Reading the binding surface of RimI

How does a small protein grip a surface that mixes acids and bases with exposed aromatic rings and bare backbone? Burying a polar group costs it its water, so the binder must supply a partner in return while still fitting closely against the greasy patches. That is the problem posed by this site on the bacterial ribosomal protein S18 acetylase RimI.

The target sequence is: MEIDVRRFREEDLPAVHRLILRALREVNARDYPPARIEEMAAGLGPDTLRERARQGHSYVACLGGQPVGCGTVAPYWGSVRESILLTVFISPEAQGRGVGRAIVRALEGDGYFLRAQRVEVPASLTAWPFYQKMGYRFKGGAMQVDEGGCVRMEKFPPQGRGERE

We start from this 90-residue minibinder: MEEKKKIAKKAMEKFVEELAKVFKEKKIDFSDEKDREEAEKLVKKFGKKYFKNGLNSDLILNALKELEKEYSKKEFFEVANFALLYFPFF

Folding the sequences together gives this model.
Amino acid sequence: MEIDVRRFREEDLPAVHRLILRALREVNARDYPPARIEEMAAGLGPDTLRERARQGHSYVACLGGQPVGCGTVAPYWGSVRESILLTVFISPEAQGRGVGRAIVRALEGDGYFLRAQRVEVPASLTAWPFYQKMGYRFKGGAMQVDEGGCVRMEKFPPQGRGERE
Amino acid sequence: MEEKKKIAKKAMEKFVEELAKVFKEKKIDFSDEKDREEAEKLVKKFGKKYFKNGLNSDLILNALKELEKEYSKKEFFEVANFALLYFPFF
Repeated sequence: MEIDVRRFREEDLPAVHRLILRALREVNARDYPPARIEEMAAGLGPDTLRERARQGHSYVACLGGQPVGCGTVAPYWGSVRESILLTVFISPEAQGRGVGRAIVRALEGDGYFLRAQRVEVPASLTAWPFYQKMGYRFKGGAMQVDEGGCVRMEKFPPQGRGERE
Repeated sequence: MEEKKKIAKKAMEKFVEELAKVFKEKKIDFSDEKDREEAEKLVKKFGKKYFKNGLNSDLILNALKELEKEYSKKEFFEVANFALLYFPFF
């Protein structure tokens, strides 16, 4: 079964919002209390997702034409030197099939990623081991959970980091 | 429905006012990584304070956009817009 990763389109919004809610409630729920899951869900409404896609570059992973994952890369606080990965989710039924890697590879090929000297991801307690396998390291050198319940991780793209000074 | 929108607008007004005041007092520089970390903490703190009970991110985002149309404090609303779009509320 072939994974197709492409740019997010407005027509994807209902399916992407649905997969995010299912991922939170069925996958992330193993690592967070139910009340926290519902707070996260309330923070990822459709208008918010649309605005993230407008200000950054959002991608959708599809299996057989059906959206099963998403992710966004954007400038971090408007910086040209730092970027952030946001809203990376895979539907419960698509877990363990390489969808997450396909999404992150697409994000890492995006101009916002490639131009940056540092890319940060606020990884969930569920996802931080996956990012570690993708070559991300703990911000600050050690695993720390921030006030939002995320593990801040980072990667230094070679082109942005080296600068050929 | 309309009651939640009015609550969200009032909450957003207080959030933007206090956030902008504190950012000015601390001289937050968004090009500086440590200042961005501090800004994130402040946004989460004031977000928890003002955005409660039945307010979701879409209500809050739309309240911000309505206030931007009605008021001329553009620099404060730009900061709030960045904060809301990159950091989910608790």

Every structure and binding effect here is computed, and none is measured. Each mutant carries swaps in the binder and is compared with the working design, the best one so far.

Will S57T with Y86L let the binder engage the target more strongly? No, far less strongly, the prediction says. Ser57 hydrogen-bonds to the target's Thr48 and the backbone of Ala42, Gly43 and Gly45; threonine keeps only the backbone-to-backbone bond with Ala42, perhaps because its extra methyl fits poorly. Leucine at 86 loses tyrosine's contact with the target's Ala74. We keep the starting design.

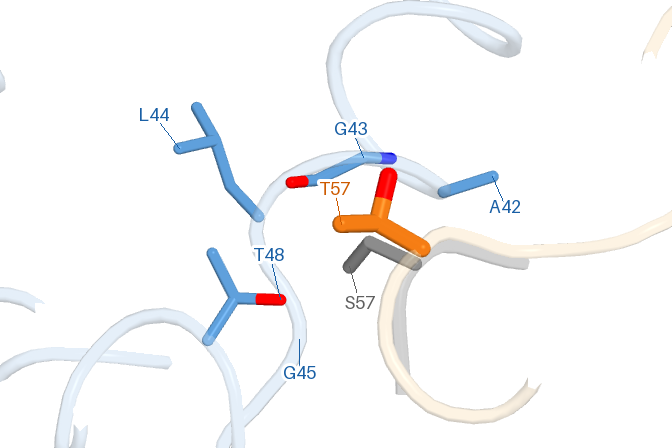
S57T beside target Ala42, Gly43, Gly45 and Thr48, with the old side chain gray, the new one orange and the target's residues blue. Here and below, any dashes link polar atoms that lie close in one sampled model; the description keeps to bonds found in a majority of the models.

How do E33K and F87L change binding? They are predicted to erode it severely, and the mutant cannot be placed reliably on the target. Glu33 forms a salt bridge with the target's Arg118, so reversing its charge may bring repulsion. Phe87 only grazes the surface, but we cannot separate the swaps.

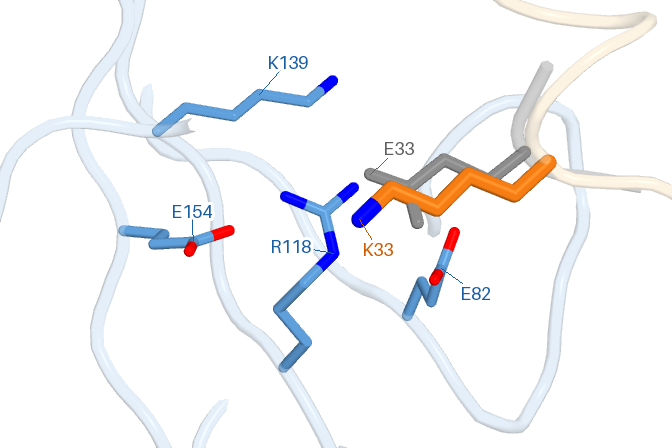
E33K laid onto the earlier pose, with target Glu82, Arg118 and Lys139.

What is the expected effect of E37Y with Y86M? Essentially none. Tyr37 gives up the salt bridge to the target's Lys139, and Met86 merely brushes its Pro75, leaving Ala74, Ile84 and Leu86. Neither original contact seems essential in this design, which we retain.

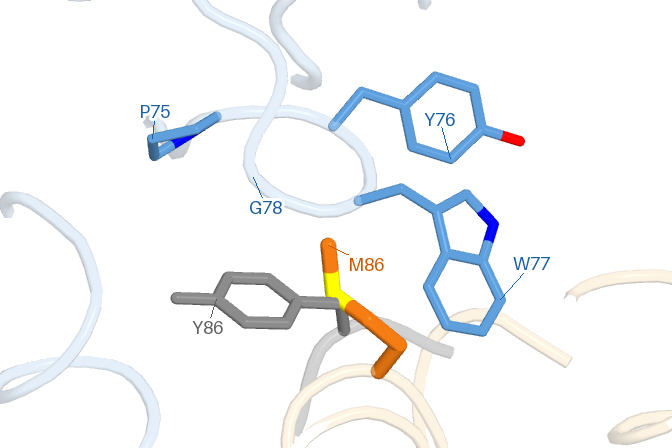
Y86M near target Pro75, Tyr76 and Trp77, with the old binder laid onto the new pose.

Do L85Y and Y86N leave affinity intact? Yes, predicted affinity is about the same. At the end of the binder's fourth helix, Tyr85 still leans on the target's Gln55 but lets go of Glu51 and Arg52, while Asn86 finds no lasting partner. The contacts don't explain this tolerance, and with no gain, neither swap stays.

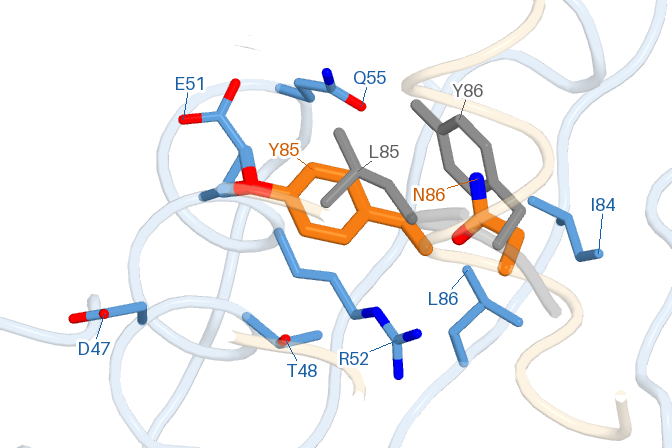
L85Y and Y86N with target Glu51, Arg52, Gln55, Ile84 and Leu86.

Do R36L and L61I render the binder less effective? Yes, less effective in the prediction. Leucine at 36 still lies against the target's Trp77 but cannot replace arginine's salt bridge to Glu82. Isoleucine at 61, branching closer to the backbone, loses contact with the target's Asp47 and Glu51. Either loss could matter.

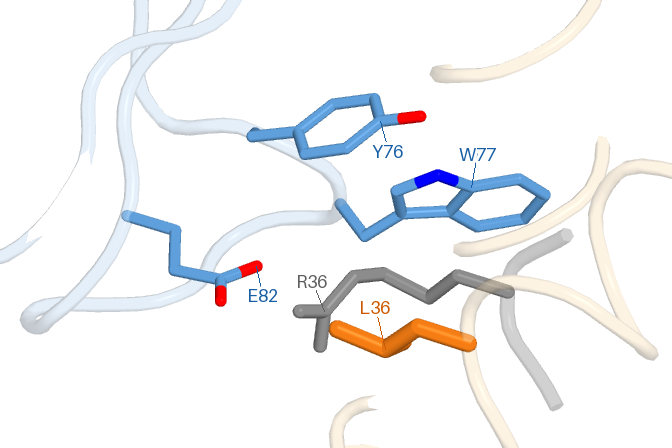
R36L with target Tyr76, Trp77 and Glu82.

Do D58G and L85K make this a weaker binder? Yes, a much weaker one by prediction, with no trustworthy bound arrangement. Asp58, in the third helix, hydrogen-bonds to the target's Thr48 and the backbone of Asp47 and Thr48. Glycine has no side chain to do that and can loosen a helix, while lysine may bring unwelcome charge near the target's Arg52.

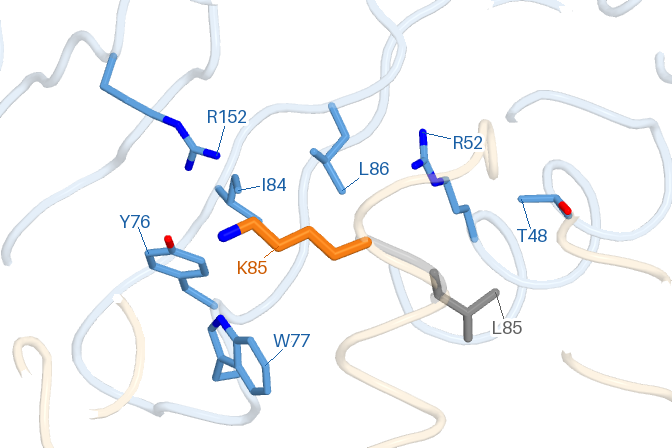
L85K laid onto the earlier pose, with target Thr48, Arg52 and Leu86.

Will F30K with F76M strengthen the binder's hold? Yes, the modelled hold is stronger. Yet Lys30, in a loop, gives up phenylalanine's contact with the target's Trp77, and binder position 76 has no steady target contact before or after. These contacts don't explain the gain. This mutant becomes the working design.

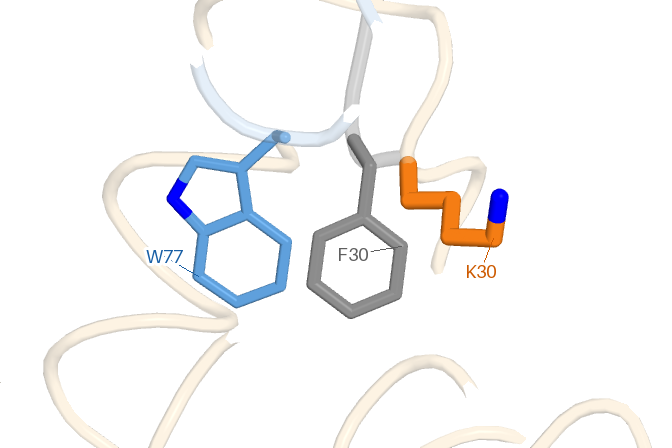
F30K with target Trp77.

What do N56T and N81F do to binding? They are predicted to boost it. Phe81 trades asparagine's hydrogen bond to the target's Gln55 for a ring lying against Glu51 and Gln55, whose carbon stems offer nonpolar surface. Thr56 eases away from the target's Ala42. Meanwhile, binder Tyr86 gains a backbone hydrogen bond to the target's Arg52, and binder Phe87 settles against Pro122 and Arg152. The whole segment may sit better, though neither swap alone gets the credit. Both are carried forward.

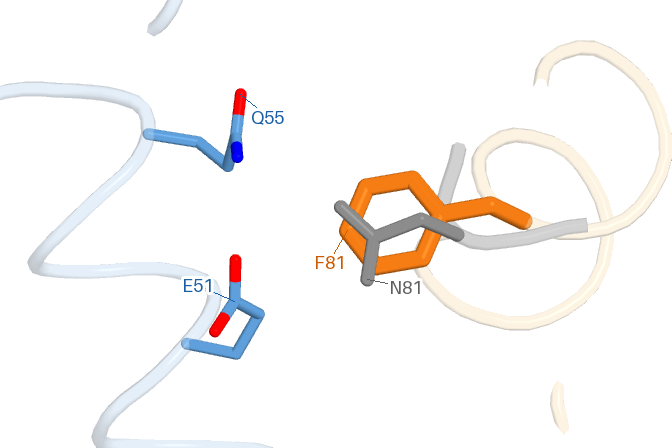
N81F with target Glu51 and Gln55.

What should we expect from E78F with F81Y? Diminished binding, by the calculation. Phe78 reaches the target's Trp77, which the glutamate did not, and Tyr81 adds hydrogen bonds to its Glu51 and Gln55. More contacts need not help: the cost of burying a hydroxyl or losing a surface charge may outweigh them.

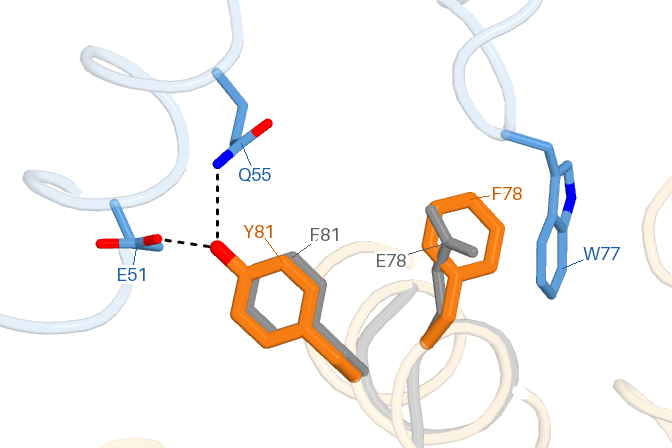
F81Y and E78F with target Glu51, Gln55 and Trp77.

Does affinity survive F81Y paired with L84F? No, predicted affinity drops sharply. Tyr81 keeps the ring contacts and hydrogen-bonds to the target's Glu51, while binder position 84 stays off the target with either residue. The interface offers no clear explanation; a bulkier Phe84 might disturb the binder's own packing.

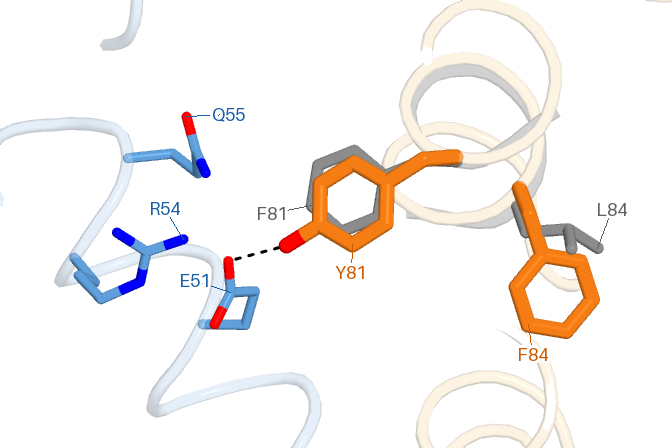
F81Y and L84F with target Glu51, Arg54 and Gln55.

Is the binder less effective with L84F and L85Y? Yes, it is predicted to be far less effective. Phe84 only skims the target's Arg52. Leu85 now nestles against the target's Glu51, Arg52 and Gln55, whereas tyrosine keeps just the Glu51 contact and the backbone bond to Arg52. Binder Tyr86 also loses its hydrogen bonds to the target's Arg52 and Trp77.

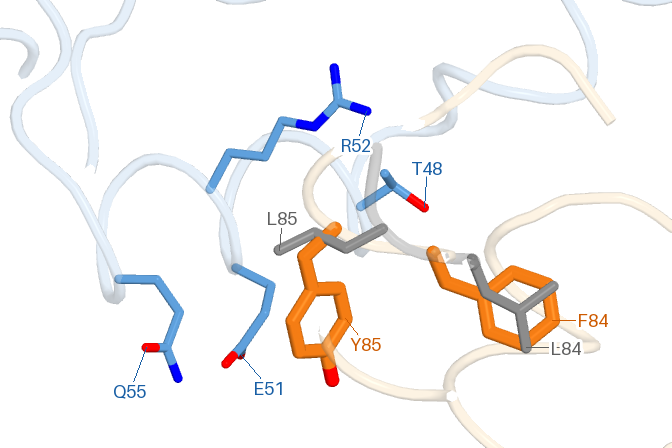
L85Y and L84F with target Glu51, Arg52 and Gln55.

Might F81Y with F87L weaken the binder? Yes, it is computed to be weaker. Tyr81 now scarcely meets the target's Glu51 and Gln55, and Leu87 lacks the flat ring that lay against its Pro122 and Arg152. Tyrosine at 81 has lost with each partner, which casts suspicion on it without isolating it.

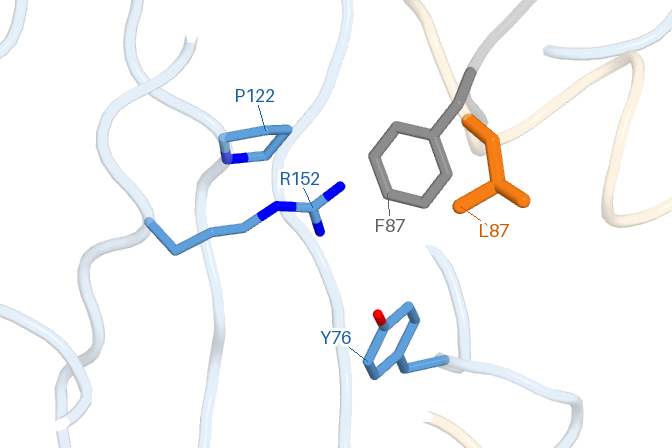
F87L with target Tyr76, Pro122 and Arg152.

Will K44F with L85Y tighten the interaction? No, it is predicted to loosen. Phe44 covers the target's Glu147 and Gly148, where lysine hardly reached, and Tyr85 leaves Glu51 to stretch toward the target's Gly56, Ala74 and Leu86. But binder Tyr86 loses its bond to Arg52, and Phe87 leaves Pro122. The larger ring may gain contacts at its neighbours' expense.

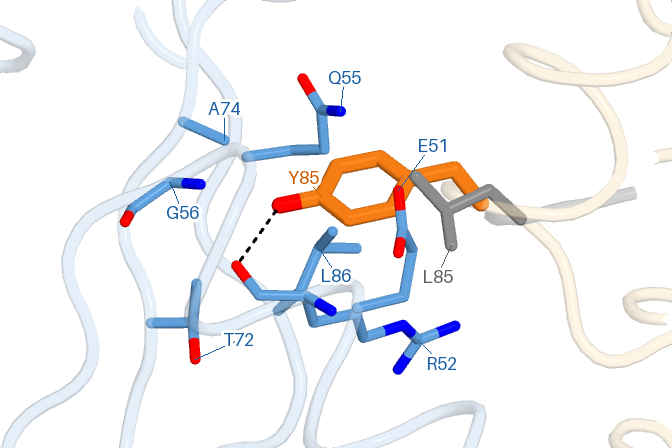
L85Y with target Arg52, Gln55, Gly56, Ala74 and Leu86.

How does binding respond to L85Y with F87L? It erodes badly in the model. Tyr85 retains only its backbone bond to the target's Arg52, Leu87 slips from Pro122, and binder Phe89 loses the target's Leu44. Tyrosine at 85 was tolerated earlier alongside Y86N, so its effect probably depends on the surrounding residues.

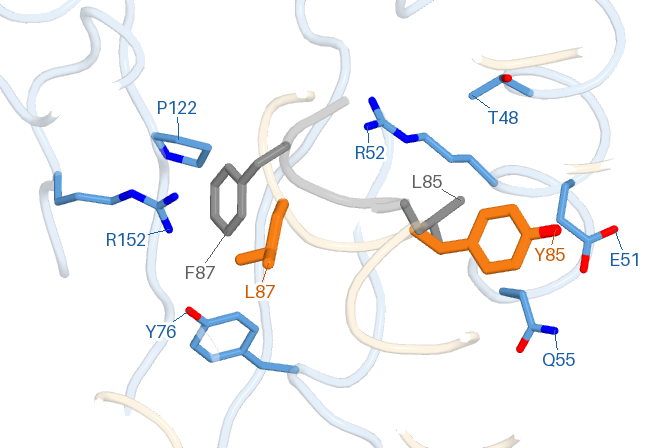
L85Y and F87L with target Glu51, Arg52, Gln55, Pro122 and Arg152.

What effect do we expect from K41R with Y86L? The pair is expected to diminish binding. Arg41 loses lysine's faint contact with the target's Glu147. In the working design, Tyr86 hydrogen-bonds to the target's Arg52 and the backbone of Pro75 and Trp77, and touches Tyr76, Trp77, Ile84 and Leu86. Leucine keeps only the Tyr76 and Trp77 contacts. Tyrosine seems more valuable here than in the starting design, where those bonds were absent.

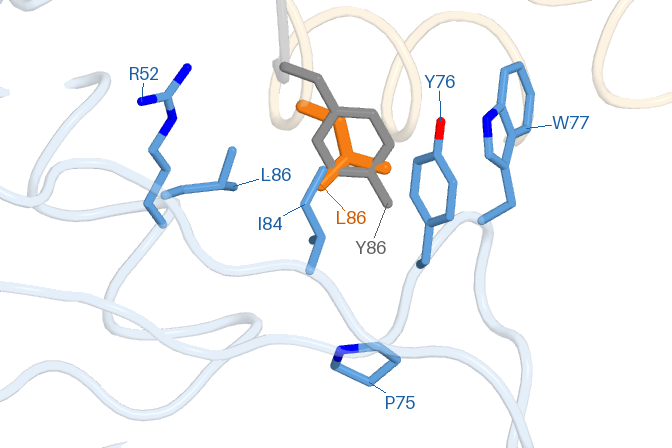
Y86L with target Arg52, Pro75, Tyr76, Trp77, Ile84 and Leu86.

Is affinity preserved with V79L and L85R? No, computed affinity falls steeply. Leu79 loses valine's contact with the target's Trp77, and Arg85 does little more than graze Gln55. Binder Phe87 also comes away from Pro122 and Arg152. As with lysine, a long cation at 85 may be ill suited to sit beside the target's Arg52.

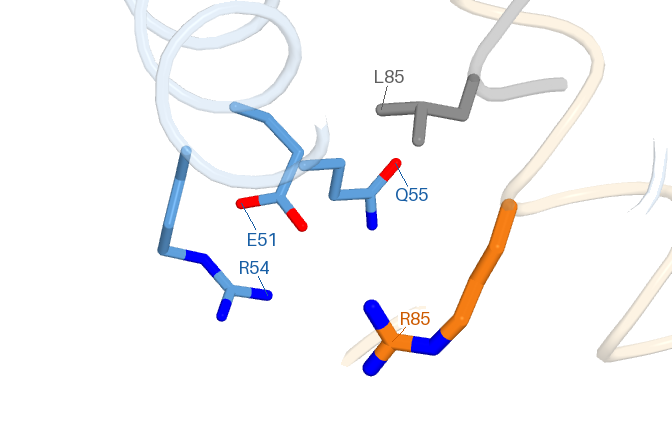
L85R with target Glu51, Arg54 and Gln55, the old binder laid onto the new pose.

Do L85I and F89Y make the binder less effective? Yes, much less, according to the prediction. Ile85 loses the target's Gln55. Phe89, in the binder's tail, rests on the target's Met40, Gly43 and Leu44, but Tyr89 moves to Pro122, which binder Phe87 vacates. A hydroxyl may be unwelcome on that nonpolar patch.

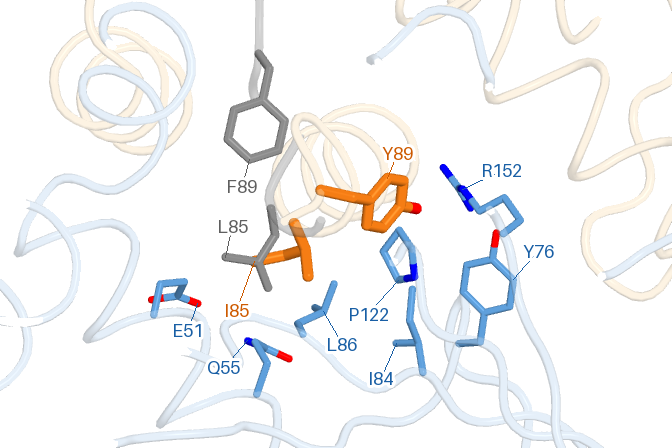
F89Y and L85I with target Glu51, Gln55 and Pro122, the old binder laid onto the new pose.

Would L64E with L85I give a weaker binder? Yes, a far weaker one is predicted. Ile85 again misses the target's Gln55, and binder Tyr86 loses its bonds to Arg52 and Trp77. Position 64 has no steady target contact either way, so glutamate may instead unsettle the binder's fold. The working design stands.

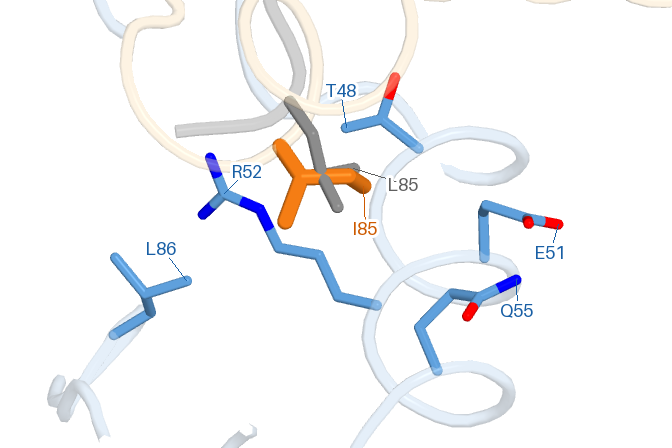
L85I with target Thr48, Glu51, Arg52 and Gln55.

The best design overall carries F30K, N56T, F76M and N81F. It has a confidently modelled interface and is predicted to bind far better than the start.

Its sequence is: MEEKKKIAKKAMEKFVEELAKVFKEKKIDKSDEKDREEAEKLVKKFGKKYFKNGLTSDLILNALKELEKEYSKKEMFEVAFFALLYFPFF

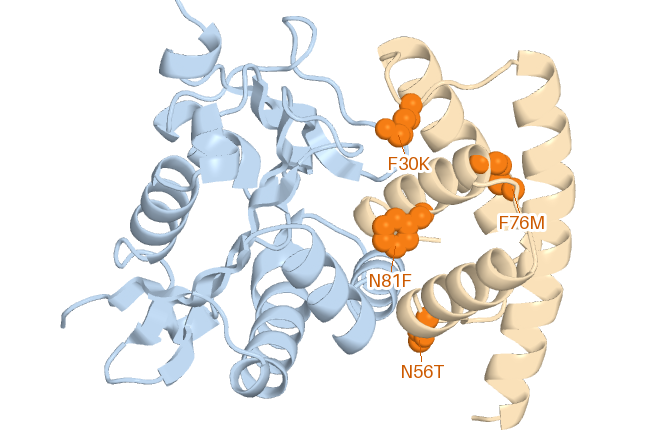
The final complex, with the target pale blue, the binder pale orange and side chains changed from the start as orange spheres.

So what does this target want? Since swaps came in pairs, our answers are inferences. The predictions favor small polar side chains, binder Ser57 and Asp58, hydrogen-bonding to the target's stretch from Ala42 to Thr48. They favor complementary charges, with binder Glu33, Arg36, Glu40 and Lys65 facing the target's Lys139, Glu82, Arg152 and Glu51, respectively, although positions 40 and 65 were never varied.

They also favor nonpolar cover for the target helix bearing Glu51, Arg52 and Gln55, supplied by binder Leu61, Phe81 and Leu85. Binder Val79 and Phe82 lie against the target's Trp77, and Tyr86 offers both a ring and hydrogen bonds to the same loop. In the tail, phenylalanine is favored at 87 for the target's Pro122 and Arg152, and at 89 for its Met40 and Leu44.

The predictions argue against threonine at 57, glycine at 58, charge reversal at 33, a hydroxyl on the rings at 81 or 89, and a cation or isoleucine at 85. Tyrosine at 85 never helps, and enlarging Leu84 or charging Leu64 looks risky even though neither holds the target. Above all, they favor keeping binder residues 85 to 89 seated together, since new contacts fail to pay when that segment's hold slips.